# A helical minibinder against MTH1615

The surface our binder covers on MTH1615, an archaeal DNA-binding protein, is built mainly from two helices. It offers a patch of leucines and a tyrosine, bordered by amide and acidic side chains. Against it lies a 64-residue minibinder with two helices of its own.

Target: MLVELSWDQRKDPQSEDEDRAKERALREQYLRLFLTSDARERLANVRMVRPEIADQVENYILQLGLAGKIRRPIDDDELREILSKLTPQQREIRFKFI

Starting binder: MSEKEKILKNQFELIILLTRSHISQIRRLLNDGKGDPEEIRQIIREIIADLKILLKLLKKMAKQ

Predicted complex (target, then binder):
Amino acid sequence: MLVELSWDQRKDPQSEDEDRAKERALREQYLRLFLTSDARERLANVRMVRPEIADQVENYILQLGLAGKIRRPIDDDELREILSKLTPQQREIRFKFI
Amino acid sequence: MSEKEKILKNQFELIILLTRSHISQIRRLLNDGKGDPEEIRQIIREIIADLKILLKLLKKMAKQ
Repeated sequence: MLVELSWDQRKDPQSEDEDRAKERALREQYLRLFLTSDARERLANVRMVRPEIADQVENYILQLGLAGKIRRPIDDDELREILSKLTPQQREIRFKFI
Repeated sequence: MSEKEKILKNQFELIILLTRSHISQIRRLLNDGKGDPEEIRQIIREIIADLKILLKLLKKMAKQ
């Protein structure tokens, strides 16, 4: 039943490159389900300047979507709100212990 | 493999990748020496949420 889940680490470099490509493709597939095209454009622009922030936002969105909490694709306005919560400039709000 | 089984497998793999990413974030914070305990605590909460999603997916797979 779980034989395919008992991953066999082949240690060859070409197999690792293929695994990373599959992982990126899977990530992009689900981001397209959870984000409108305008939101994805904004995220791409964020990635050019602050790739670590883009990673955090993508992880948050994927987590919400896999939890079943995304009922329609997140639009550009909603993405801007998420970005405002996760940037370092929002750090003071988090420290105000609410 | 049916389409539903393929979707569940893909979701399973994706949640594992998210968990790995969250663990890597903790390691980077610790290595930089700037790891605020509250930031680390928040990432741990995200890992717990990942594991809860994983358990739900396992229940769906067991019902197939």

Every structure here is computed, and every change in binding comes from a model's rating of the predicted interface, with nothing measured. Substitutions are always in the binder, and each candidate is built on, and compared with, the best design so far.

## I7Q, I15V and L17E

We begin on the binder's first helix, where I7 grazes target Y30, I15 rests on target L66, and L17 lies against target E23. Predicted affinity decreases sharply, and we keep the starting design. The model cannot place this candidate reliably, though a glutamate facing E23 suggests charge repulsion.

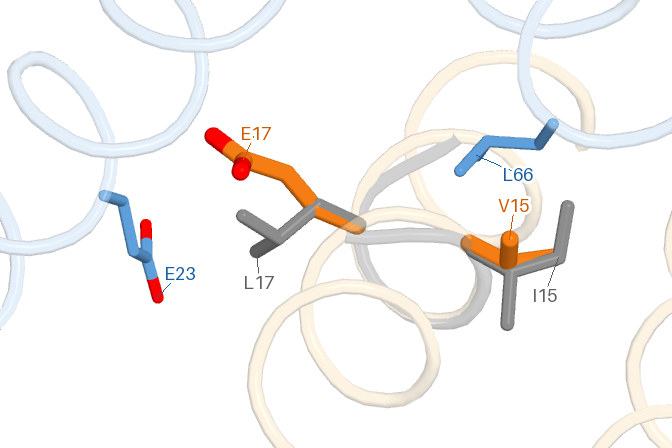
L17E and I15V near target E23 and L66, laid onto the earlier design's pose, with old side chains gray, new ones orange and target residues blue. Throughout, dashed lines are the polar contacts of just the one model drawn; the text counts only contacts that most of the models share.

## I7F, Q11M and R20A

Besides I7, this candidate changes Q11, which contacts target Y30 and L66, and R20, which forms a salt bridge with target E23. It is expected to be a much weaker binder and is dropped. Alanine cannot make that bridge, but without a dependable pose we cannot single out a cause.

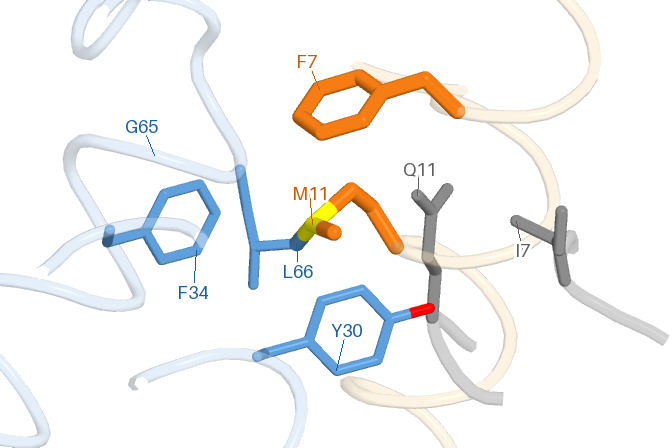
Q11M and I7F with target Y30, F34, G65 and L66.

## F12I, H22N and E39K

Binder F12 and E39 have no lasting target contacts, while H22 brushes target N59 and Q63. Predicted affinity hardly moves, so the starting design stays. None of the new residues engages the target steadily, which probably explains the indifference.

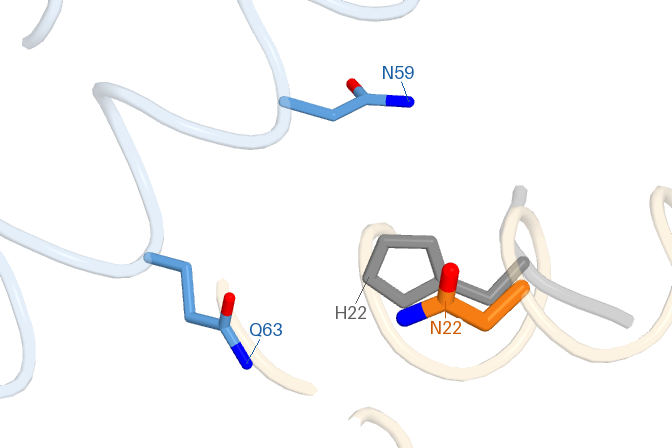
H22N with target N59 and Q63.

## Q11V, L14Y and D50V

Now Q11 changes along with L14, which nestles among target L26, Y30, L62 and L66, and D50, which hydrogen-bonds to target Q63. We see a large decrease in predicted affinity and discard the candidate. Its pose is uncertain, but tyrosine may crowd the leucine patch, and valine's side chain cannot hydrogen-bond.

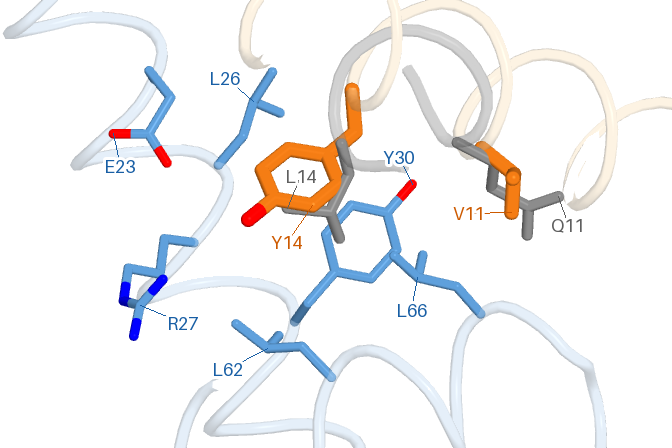
L14Y and Q11V with target L26, Y30, L62 and L66.

## L17Y, R20L and E39Y

Binder L17 and R20 both meet target E23, while E39 has no regular partner. The candidate is expected to bind about as well as before and is not adopted.

Its Y17 still lies against E23, and Y39 skims target Q56. The bridge from position 20 disappears, as do the contacts of binder L14 with target L62 and binder L18 with target Q63. Target K22 gains a salt bridge to binder E13, but also a like-charged neighbor in binder K9. Gains and losses may cancel, and the original bridge appears dispensable here.

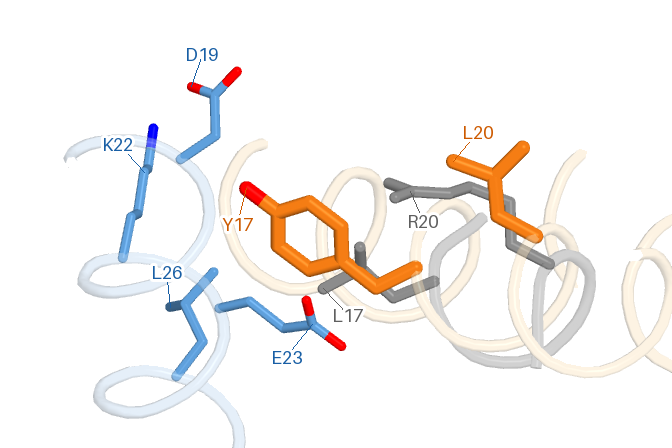
L17Y and R20L with target D19, K22, E23 and L26.

## L14F, L17R and A49K

Here we alter L14 in the leucine patch, L17 beside target E23, and A49, which just reaches target Q63. A far weaker binder is predicted, and we set it aside. No credible pose emerges; a ring at position 14 is again a suspect, even if arginine might complement E23.

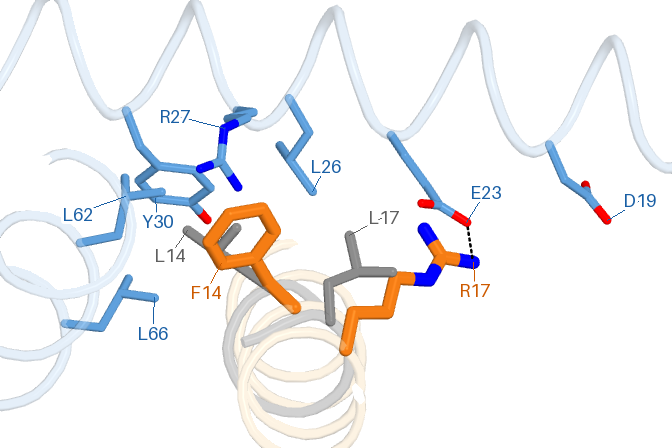
L14F and L17R with target E23, L26, Y30, L62 and L66.

## I53Y

On the binder's second helix, I53 sits against target Q63, L66 and A67. With this substitution alone, predicted affinity decreases steeply, so isoleucine stays. The model finds no convincing placement, and I infer that tyrosine is too bulky or too polar for this spot.

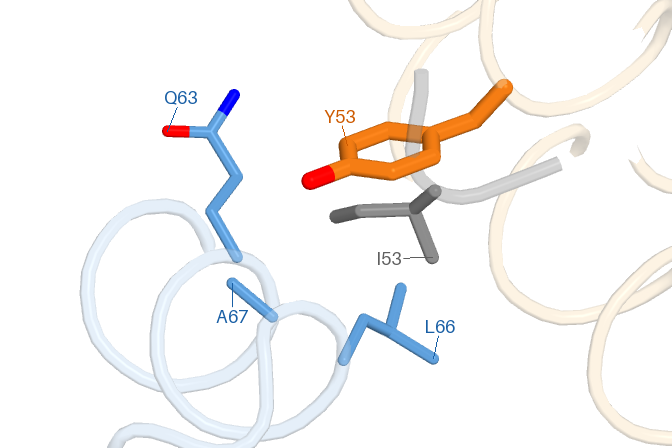
I53Y with target Q63, L66 and A67.

## L17R, L18A and I53F

This candidate revisits L17 and I53 and also changes L18, which packs against target N59, L62 and Q63. It is expected to bind much more weakly and goes no further. The pose is unresolved, but alanine could leave a gap, and phenylalanine repeats the bulk of tyrosine at 53.

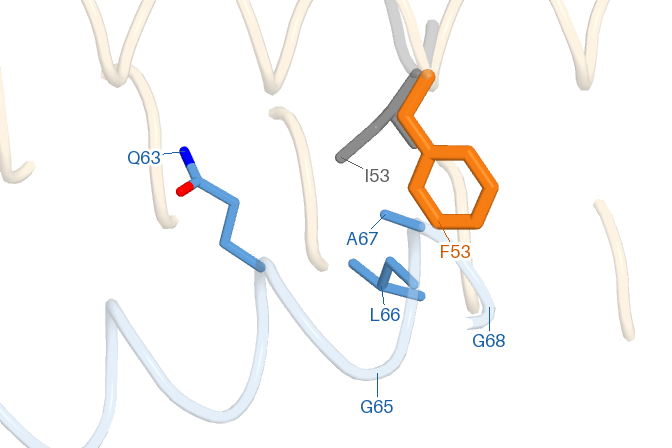
I53F near target Q63, L66 and A67, laid onto the earlier design's pose.

## F12Y, H22K and E46R

Binder F12 makes no consistent contact, H22 lightly touches target N59 and Q63, and E46 has a backbone hydrogen bond with Q63. Predicted affinity drops a long way, leaving the starting design in place. There is no trustworthy pose, and the old contacts offer little explanation, since a backbone bond can survive a side-chain swap.

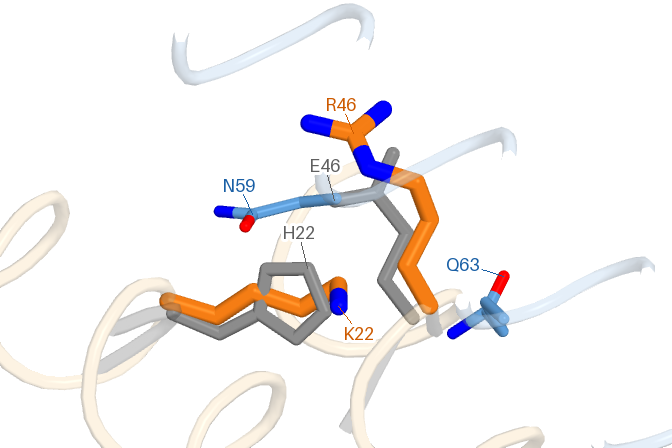
E46R and H22K near target N59 and Q63, laid onto the earlier design's pose.

## L17I

Next, the leucine against target E23 becomes its isomer, isoleucine. Predicted affinity increases, making this the best design so far. I17 keeps the E23 contact, while binder L14 now reaches target R27 and binder H22 settles against target N59. Branching closer to the backbone may let the helix seat more snugly.

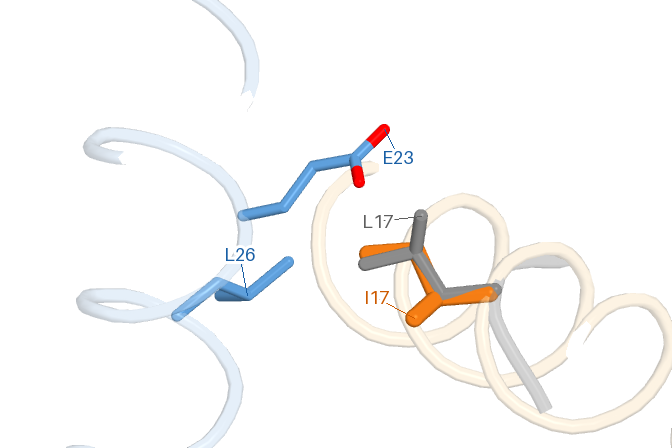
L17I with target E23 and L26.

## L18N, G35S and D50Y

Binder L18 contacts target N59, L62 and Q63, G35 lies in a loop without a steady partner, and D50 bonds to Q63. The result is a much weaker predicted binder, so we stay with L17I alone. No pose is reliable, but losing a nonpolar contact or the aspartate's hydrogen bond could account for it.

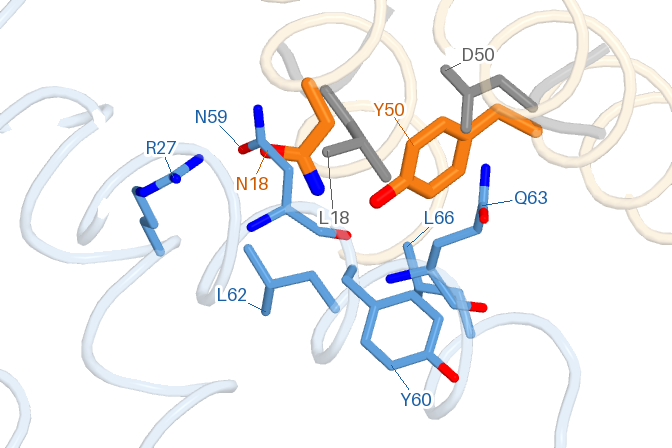
L18N and D50Y near target N59, L62 and Q63, laid onto the earlier design's pose.

## L18V, R20K and A49T

We return to L18, together with R20, bridged to target E23, and A49, at the edge of target Q63. This candidate is expected to be a stronger binder, and all three substitutions carry forward.

Binder V18 holds target N59 and L62 but releases Q63, which binder T49 now packs against. Binder K20 preserves the salt bridge. The helices may be sharing the surface better, although no single substitution can take the credit.

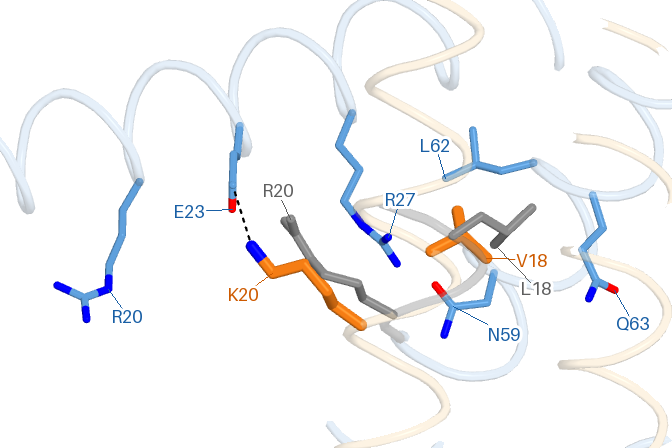
L18V and R20K with target E23, N59, L62 and Q63.

## F12L, L14F and L58G

Binder F12 and L58 lack stable target contacts, whereas L14 touches target L26, R27, Y30, L62 and L66. Predicted affinity decreases greatly, and the candidate is rejected. With no firm pose, I suspect crowding at 14 again, though glycine could also loosen the second helix.

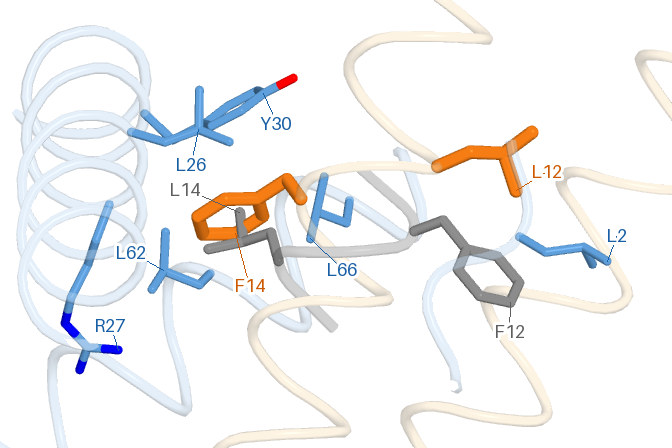
L14F and F12L with target L26, R27, Y30, L62 and L66.

## F12M, S21Y and D50Y

Alongside the noncontacting F12, we replace two hydrogen-bonding residues: S21, paired with target N59, and D50, paired with target Q63. Binding is expected to be far weaker, so nothing is kept. The model cannot settle on a pose, perhaps because large rings displace short polar side chains.

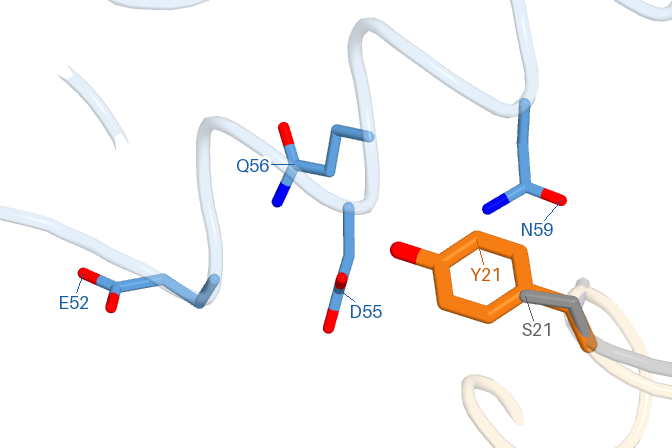
S21Y with target E52, D55, Q56 and N59.

## N10S, E39K and K56R

Binder N10 leans on target L26 and Y30, E39 has no fixed partner, and K56 grazes target A67. The model predicts a stronger binder, which becomes the best design so far.

Binder S10 both packs against and hydrogen-bonds to target Y30. Binder K39 brushes target Q56, and binder R56 skims target L66 and A67. The serine's new bond is a plausible contributor, especially as E39K appeared earlier in a neutral candidate, but its effect is not isolated.

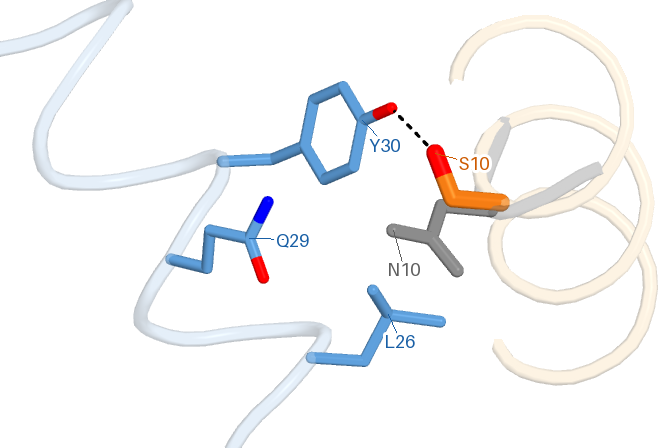
N10S with target L26, Q29 and Y30.

## Q11S, H22Y and K39P

Binder Q11 rests on target Y30 and L66, H22 on target N59, and K39 lightly on target Q56. A large loss of predicted affinity follows, and we pass over this candidate. Its placement is unclear; serine may cover too little surface, tyrosine may not fit, and proline can disrupt a helix.

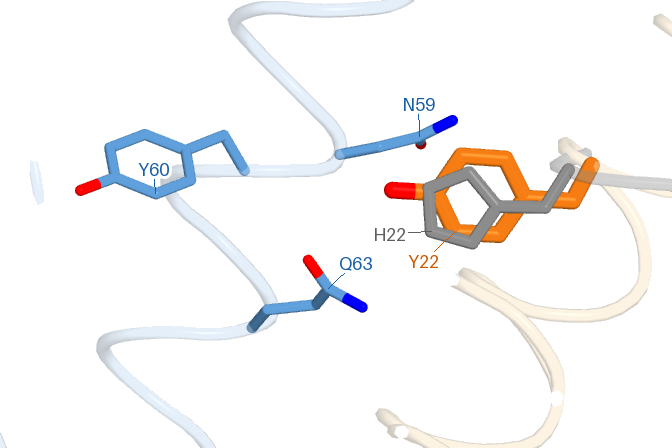
H22Y with target N59, Y60 and Q63.

## K39Q, D50K and R56Q

Binder K39 and R56 make only glancing contacts, while D50 hydrogen-bonds to target Q63. We get a much weaker predicted binder and retain the previous design. Although no pose is dependable, every replacement of D50 has accompanied a large decrease, suggesting that its bond matters.

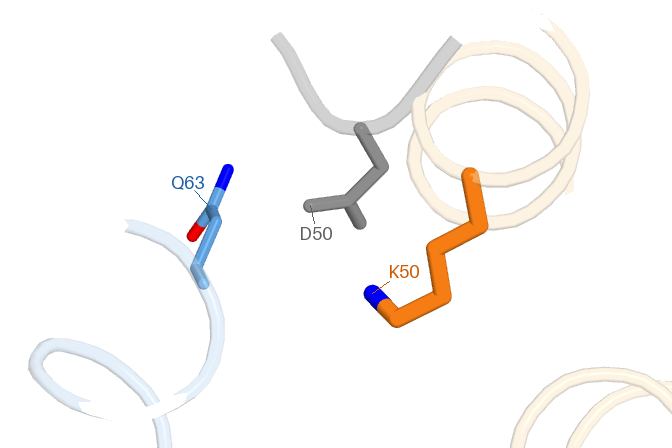
D50K with target Q63.

## Q25L, L29I and L55K

Binder Q25 just reaches target D55, Q56 and N59, while binder L29 and L55 have no persistent contacts. Predicted affinity increases, and we adopt all three substitutions.

Binder L25 now packs against target E52, D55 and Q56, and binder H22 gains a hydrogen bond to target N59. Even polar side chains have nonpolar carbons that leucine can cover. Since binder I29 and K55 remain unengaged, L25 is the likeliest contributor, though it is not tested alone.

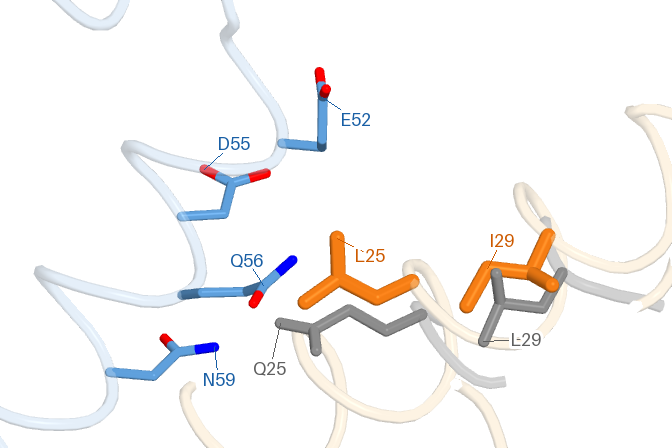
Q25L and L29I with target E52, D55, Q56 and N59.

## The overall best design

That candidate is the overall best, expected to be a far stronger binder than the start, with a confidently modelled interface. It carries N10S, L17I, L18V, R20K, Q25L, L29I, E39K, A49T, L55K and K56R.

Final binder: MSEKEKILKSQFELIIIVTKSHISLIRRILNDGKGDPEKIRQIIREIITDLKILKRLLKKMAKQ

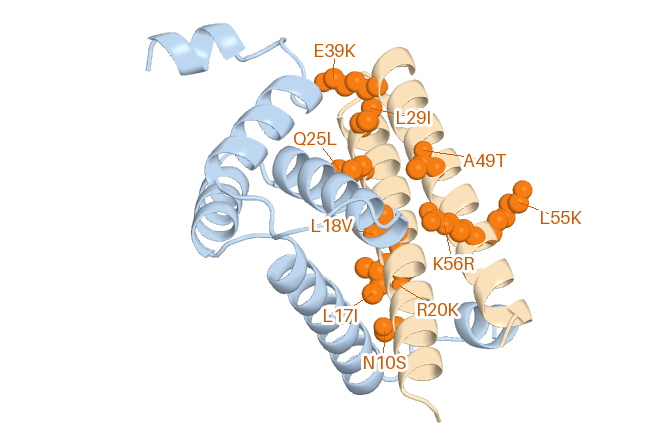
The final complex, with the target pale blue, the binder pale orange and side chains that differ from the start as orange spheres.

## What this target wants

The predictions favor medium-sized aliphatic side chains over the target's Y30, L62 and L66 patch, supplied by binder L14, I15, V18 and I53, with Q11 alongside. Binder I17 covers target E23 and L26, and binder L25 extends the packing to target E52, D55 and Q56.

Around that core, they favor polar partners: binder S10 for target Y30, S21 and H22 for target N59, and E46 and D50 for target Q63, with T49 packed beside it. Binder K20 and R28 form salt bridges with target E23 and D55, and binder K39 hydrogen-bonds to target Q90.

They disfavor aromatic rings at binder positions 14 and 53, charge at 17, alanine or asparagine at 18, and replacing Q11 or D50. Only I53Y is tested alone, so the other warnings remain inferences from combined substitutions.